Mutating a minibinder against 5-formyltetrahydrofolate cyclo-ligase

The target is 5-formyltetrahydrofolate cyclo-ligase from Bacteroidales.

Target sequence: MLKSEIRSEIRLRKRQFTPERLRELSLRIMQRLTEHPRIAAAKTVLMYYSLPDEPDTHDTIDRLASMGKRILLPVVTGEETMILREYYGEKDLQKGSLSIMEPTGEPFTAYEEIDVAVIPGMAFDTNGNRLGRGRGYYDRFLRPLPYIYKIGVCFDFQKLSCIPTDENDVRMQEIL

Starting binder sequence: MTEEQEEIQMAVVDFKDILSEDDDAGFATLKEIAAEISPEFLRAVEEFEEYARSPEGQENRERLRGLAAEHFGPLLEQ

Co-folded model of the target and the binder:
């Protein structure tokens, strides 16, 4: 099955749920994430600021930050470039195109300090393979940083038995 | 944002990815989804798809994602 066909199937599955229902499903996922040993022990965590069709991180990033953790969020700065910025609270976000919120502030470049990355995707399989939205931002960013512990997060309907992969795809250590 | 606006936001993000892949099956899926959300949104998707397939849209292929954001943005404003 082609990557594009899998993405289309997942898009249809997501449509079976309202944004509110997806936020409800997110609560258990985020509880498990917050309680995860690698997250509990981490000082610096790469997170994401969720879209409505992703496991909802909005309250979780604030909670983790309030516990003293350094929270980093990605910013797309070109067609294929992703940088990181530190998140200090909702005031650090600005509305971009299509009402998508983006972090502001100075880039974070001390990548060796990142303990764990929490990574969204369109689908994940039982071998830790990840299928993204097709732009390759996470794969290009993470490939030179193999030491970072990578936790894929998704709704149960995004978990598949097998996903086609290529040489440049980055695997997760764990799917939550 | 209203729940309908959130549904449109999700679909438009997918649409931009589908444009990058030039995926006919993806366009058909999105139109099916848009029809379930609202007639106004479906019309907007159909209009942009027609543009994207036109000679002018093909000449502007590298800009289509930006043009899509302009086209769909008004549907997400209060």
């Amino acid at each position: 099955m082609l990557k594009s066909e899998i993405r289309s199937e997942i898009r249809l599955r997501k449509r079976q749920f309202t944004p509110e229902r997806l936020r409800e499903l997110s609560l258990r996922i985020m509880q498990r994430l917050t309680e995860h040993p690698r997250i509990a022990a981490a000082k610096t965590v790469l997170m994401y600021y969720s879209l409505p069709d992703e496991p909802d991180t909005h309250d979780t990033i604030d909670r983790l930050a309030s516990m003293g953790k350094r929270i980093l969020l990605p910013v797309v700065t070109g067609e294929e470039t992703m940088i990181l910025r530190e998140y200090y609270g909702e005031k650090d976000l600005q509305k971009g195109s299509l009402s998508i919120m983006e972090p502001t502030g100075e880039p974070f470049t001390a990548y060796e300090e990142i303990d764990v990355a929490v990574i969204p995707g369109m689908a994940f399989d039982t071998n830790g393979n990840r299928l993204g939205r097709g732009r390759g931002y996470y794969d290009r960013f993470l490939r030179p940083l193999p030491y970072i512990y990578k936790i894929g997060v998704c709704f149960d309907f995004q978990k598949l038995s097998c996903i086609p992969t290529d040489e440049n795809d980055v695997r997760m250590q764990e799917i939550l | 944002m209203t729940e309908e606006q959130e549904e449109i936001q999700m679909a438009v993000v997918d649409f931009k990815d589908i444009l990058s892949e030039d995926d006919d099956a993806g366009f058909a899926t999105l139109k099916e989804i848009a029809a379930e959300i609202s007639p106004e949104f479906l019309r907007a998707v159909e209009e942009f798809e027609e543009y994207a397939r036109s000679p002018e849209g093909q000449e502007n292929r590298e800009r289509l994602r930006g043009l899509a954001a302009e086209h769909f943005g008004p549907l997400l404003e209060q």

Every structure and every change in binding described here comes from prediction, not measurement.

1. What do Gln9Ser in the binder's first helix and Ile33Ala in its second do together? Computed binding drops sharply. Originally, Gln9 touches target Pro52 and hydrogen-bonds to the backbone of target Leu98 and Ser99, while Ile33 lies against target Leu12 and Arg15. The variant cannot be placed reliably. Shorter side chains may fail to reach these partners, but neither mutation can be blamed separately. The starting sequence remains the working design.

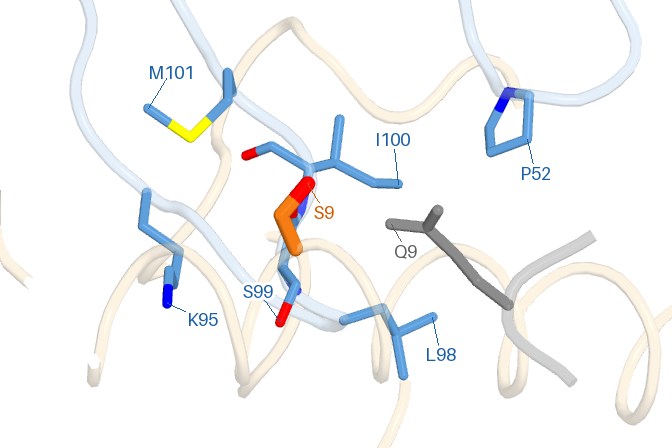
Gln9Ser overlaid on the earlier pose, with the old side chain gray, the new one orange, and target residues including Pro52, Leu98 and Ser99 blue. Each close-up shows one of several predicted models, with close polar atoms joined by dashes; the discussion ignores those that don't recur across predictions.

2. How does the binder fare with Glu32Asp and Ile33Arg, both in its second helix? The modelled interface improves, and both mutations join the working design. Position 32 has no lasting target contact before or after. Arg33 still touches target Arg15, despite their like charges, but gives up target Leu12, and binder Glu7 loses target Pro19. These contacts do not explain the gain or show which mutation provides it.

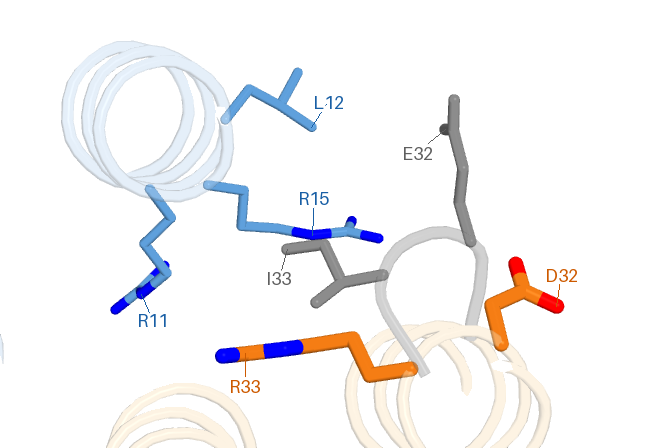
Ile33Arg and Glu32Asp with target Arg11, Leu12 and Arg15.

3. What follows from Ala69Leu in the binder's fourth helix? The variant scores far below the working design. Ala69 rests against target Leu98, and with leucine there, no dependable binding arrangement emerges. A spot that suits a methyl group may lack room for a bulky, branched chain.

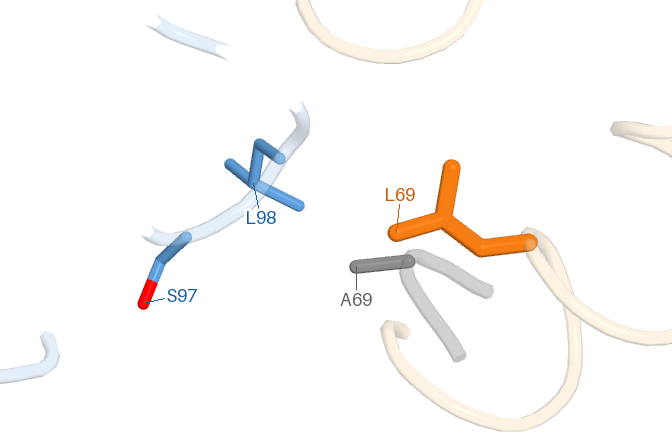
Ala69Leu with target Ser97 and Leu98.

4. How does Gln9Ile, in the first helix, affect the design? It is predicted to diminish binding greatly. Binder Gln9 hydrogen-bonds to the backbone of target Leu98, which isoleucine's hydrocarbon side chain cannot do. That may be why the variant's position on the target becomes uncertain.

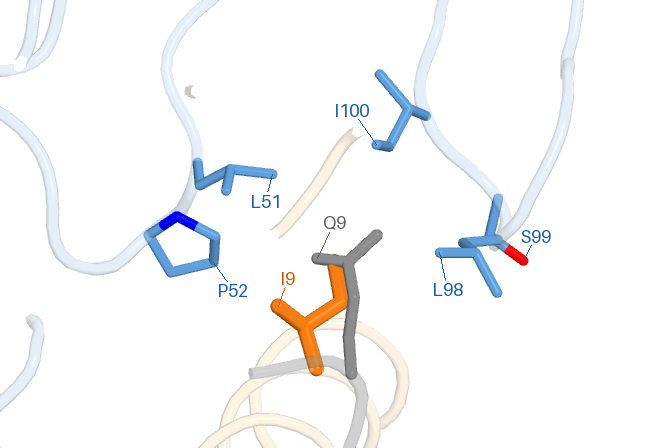
Gln9Ile with target Pro52, Leu98 and Ile100.

5. What about Glu6Ser, a turn earlier in that helix? The modelled interface deteriorates badly. Binder Glu6 forms a salt bridge with target Arg23 and leans on target Pro52. Serine is neutral and probably too short to do either job, and the variant has no clear placement.

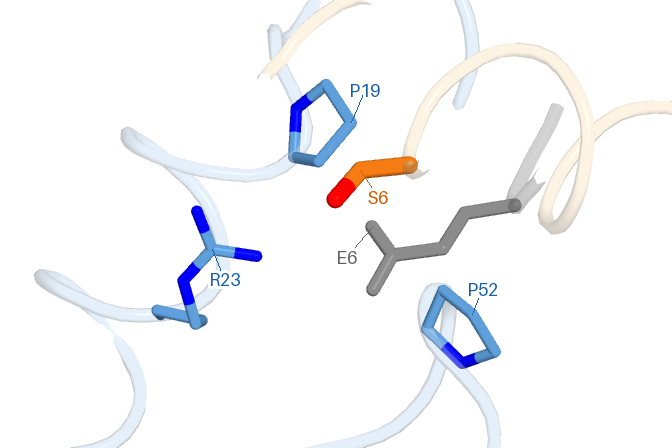
Glu6Ser with target Pro19, Arg23 and Pro52.

6. What does Asp17Gln do, farther along the first helix? It is predicted to be highly damaging. Binder Asp17 sits against target Arg133, whereas the variant's contacts cannot be established. Swapping a carboxylate for a longer, neutral amide plausibly removes an attraction to the arginine.

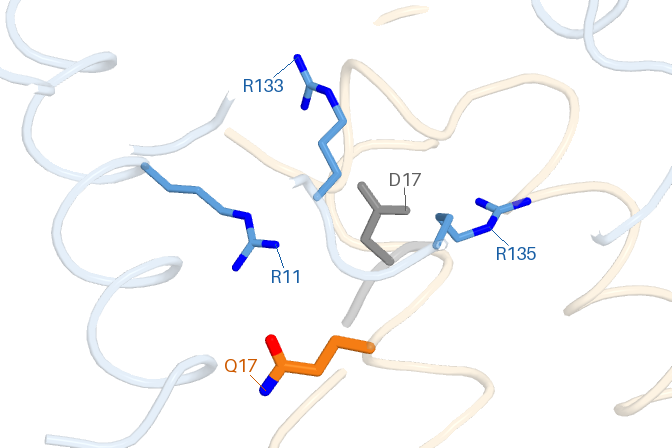
Asp17Gln overlaid on the earlier pose, with target Arg11, Arg133 and Arg135.

7. What comes of the charge reversal Glu36Lys in the second helix? Computed binding goes down steeply. Binder Glu36 has no persistent contact in the working design, and the variant docks too uncertainly to supply an explanation. In the starting design, however, Glu36 pairs with target Arg15, so a lysine here might be repelled.

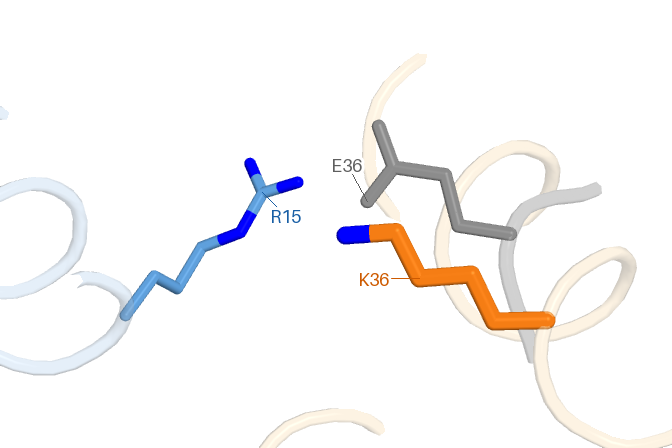
Glu36Lys overlaid on the earlier pose, with target Arg15.

8. What happens when Gln9Ile is paired with Gly73Val in the fourth helix? This variant scores well below the working design. Beforehand, binder Gln9 bonds to the backbone of target Leu98 and binder Gly73 just grazes that residue; afterward, no trustworthy complex forms in the model. Since Gln9Ile alone is already very damaging, the valine's effect is unknown.

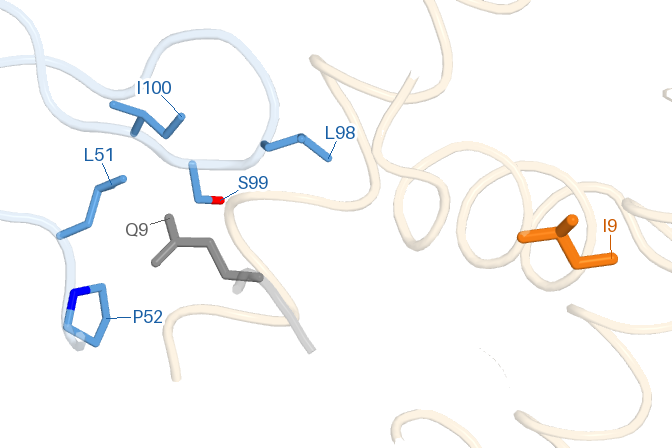
Gln9Ile overlaid on the earlier pose, with target Pro52, Leu98 and Ile100.

9. How does the design respond to Arg53Tyr in the binder's third helix? The mutation is predicted to boost binding and enters the working design. Neither side chain keeps contact with the target. Elsewhere, binder Glu7 and Gln9 regain target Pro19 and Pro52, respectively, and binder Asp32 gains a salt bridge to target Arg15. The benefit seems indirect, perhaps through a shift in how the helices sit.

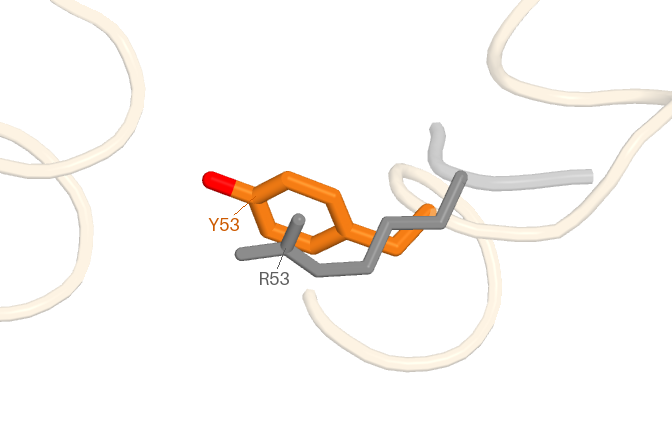
Arg53Tyr, with no target residue near enough to be drawn.

10. What is the effect of Leu76Phe near the binder's C-terminus? The modelled interface deteriorates severely. Leu76 makes a hydrophobic contact with target Leu98, while the variant finds no convincing fit. Phenylalanine is also nonpolar, so its larger, rigid ring is the likelier problem.

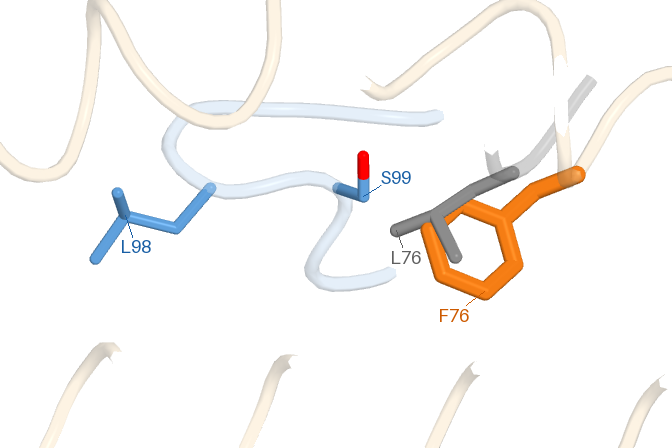
Leu76Phe with target Leu98 and Ser99.

11. How does Asp14Gly, within the first helix, turn out? Predicted binding falls a long way. Binder Asp14 touches target Arg11 and forms a salt bridge with target Arg133, although it lies near the like-charged target Asp53. The variant's placement is unresolved. Losing the arginine contacts may outweigh any relief from repulsion, and glycine can also loosen a helix.

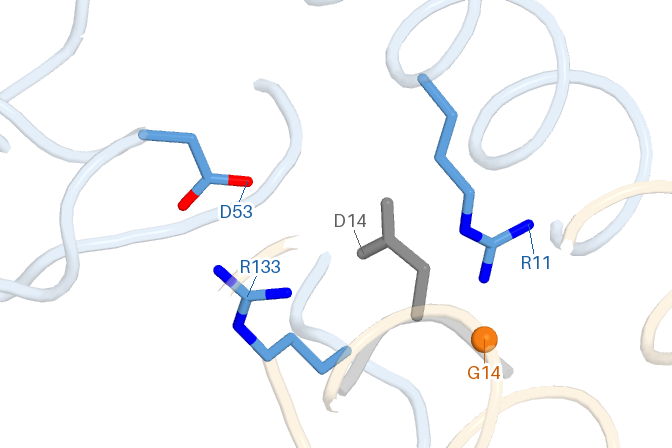
Asp14Gly overlaid on the earlier pose, with target Arg11, Asp53 and Arg133.

12. What do Glu7Leu in the first helix and Asp23Met in the second do as a pair? Together they are predicted to diminish binding heavily. Binder Glu7 lies on target Pro19, and binder Asp23 has no regular partner on the target. The new contacts cannot be read reliably, and this variant alone cannot separate the two mutations.

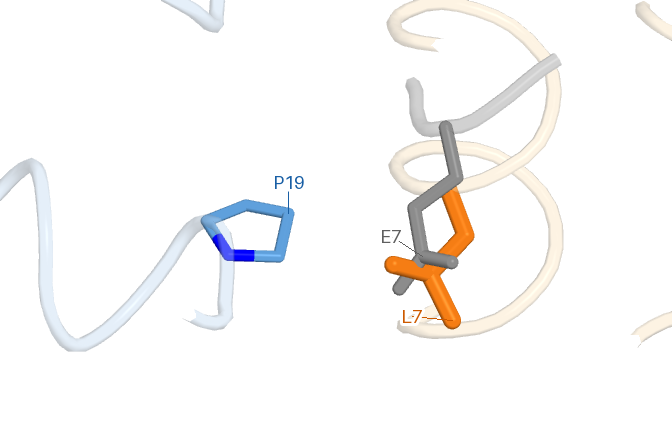
Glu7Leu with target Pro19.

13. What if the same first-helix position takes Glu7Trp? The variant scores far below the working design. Glu7 touches only target Pro19, whereas tryptophan spreads over target Phe17, Thr18 and Pro19. The wider contact does not explain the loss, though accommodating so large a ring might disturb the fit elsewhere.

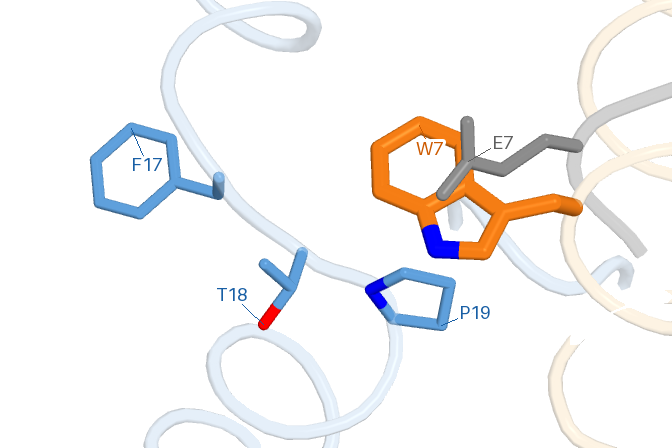
Glu7Trp with target Phe17, Thr18 and Pro19.

14. How does Gln9Asn, another amide in the first helix, compare? Computed binding goes down markedly. Binder Gln9 meets target Pro52 and hydrogen-bonds to the backbone of target Leu98, but the variant has no well-defined position. Asparagine is one methylene shorter, which suggests that reach matters as well as polarity.

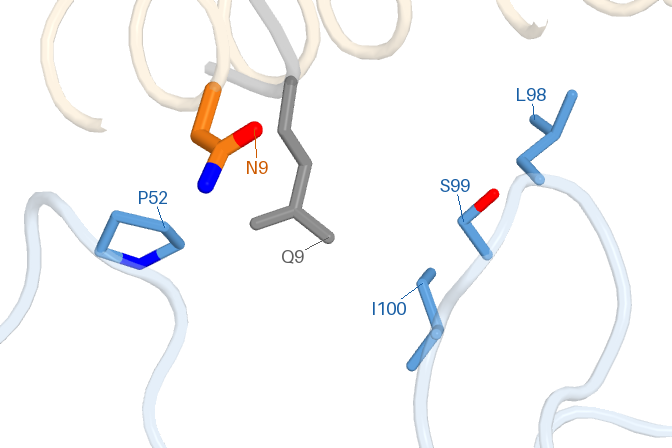
Gln9Asn with target Pro52, Leu98, Ser99 and Ile100.

15. And Glu7Asp, which trades one acid for another in the same helix? It is predicted to be very damaging. Binder Glu7 rests on target Pro19, and with aspartate the docking becomes doubtful. The charge is unchanged, so the shorter chain may offer too little hydrocarbon to the proline ring; aspartate is also a poorer helix former.

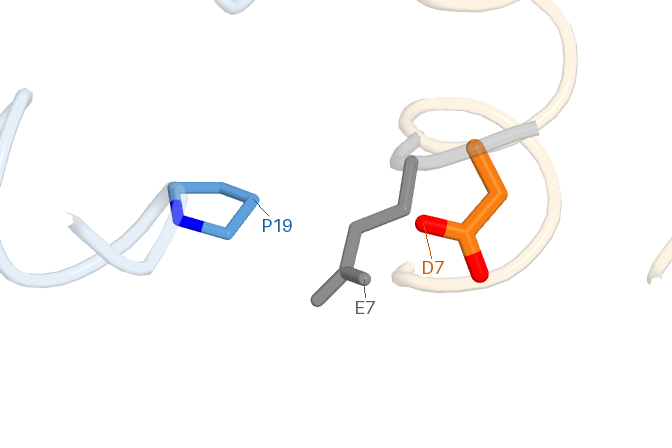
Glu7Asp with target Pro19.

16. What does Asp14Tyr bring to the first helix? The modelled interface deteriorates greatly. Binder Asp14 engages target Arg11 and Arg133 beside target Asp53, and no credible arrangement is found for tyrosine. With both glycine and tyrosine faring poorly, a compact negative side chain appears to be what matters.

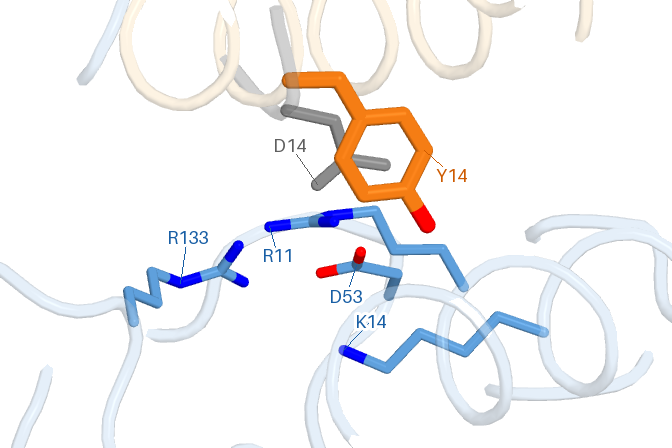
Asp14Tyr overlaid on the earlier pose, with target Arg11, Lys14, Asp53 and Arg133.

17. What does Glu7Leu do by itself in the first helix? Computed binding goes up, and the working design takes the mutation. Leu7 keeps the contact with target Pro19, although binder Gln9 loses target Pro52. A medium-sized nonpolar chain plausibly suits the proline better than an acid or a bulky tryptophan. The loss in variant 12 therefore points to Asp23Met, alone or in combination with Leu7.

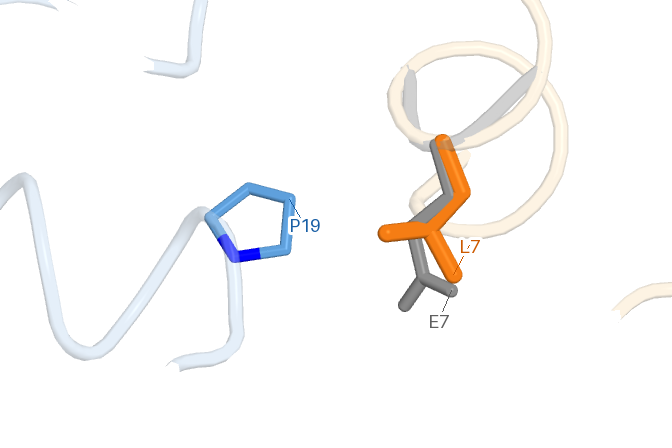
Glu7Leu with target Pro19.

18. What results from Gln9Tyr in that helix? The variant scores much lower than the working design. Binder Gln9 now touches target Ile100 while bonding to the backbone of target Leu98. Tyrosine leaves the binder's placement unclear. Its hydroxyl can form hydrogen bonds, but the ring probably cannot put it where glutamine's amide sits.

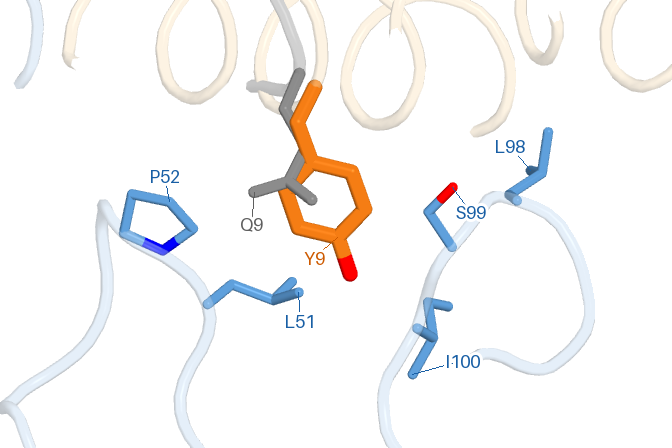
Gln9Tyr with target Pro52, Leu98 and Ile100.

The best design overall is variant 17, which carries Glu7Leu, Glu32Asp, Ile33Arg and Arg53Tyr. It scores far above the starting design, and its interface is predicted with confidence.

Final binder sequence: MTEEQELIQMAVVDFKDILSEDDDAGFATLKDRAAEISPEFLRAVEEFEEYAYSPEGQENRERLRGLAAEHFGPLLEQ

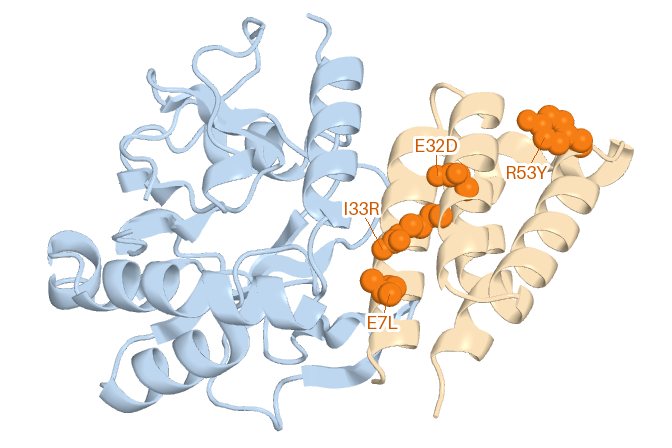
The whole final complex, with the target pale blue, the binder pale orange, and side chains that differ from the start as orange spheres.

What does this target want from a binder? The predictions favor a first helix that meets the target's arginines with acids: binder Glu6 for Arg23, Asp14 for Arg11 and Arg133, and Asp17 for Arg133. They favor glutamine at binder position 9, apparently for a hydrogen bond of suitable reach to the backbone of target Leu98, and leucine at position 7 against target Pro19. Binder Met10 and Ile18 also lie in the interface but are untested.

Around target Leu98, the predictions favor keeping the binder's small Ala69 and aliphatic Leu76. Near target Arg15, the best design has acids at binder positions 32 and 36, alongside Arg33, whose separate contribution is unknown. Binder Tyr53 is favored despite having no stable target contact.

The predictions argue against removing or reversing the charges that face the target's arginines, replacing binder Gln9 even with a near relative, enlarging positions 69 or 76, and putting aspartate or tryptophan at position 7. They favor side chains matched in length, shape and charge over those that simply cover more surface.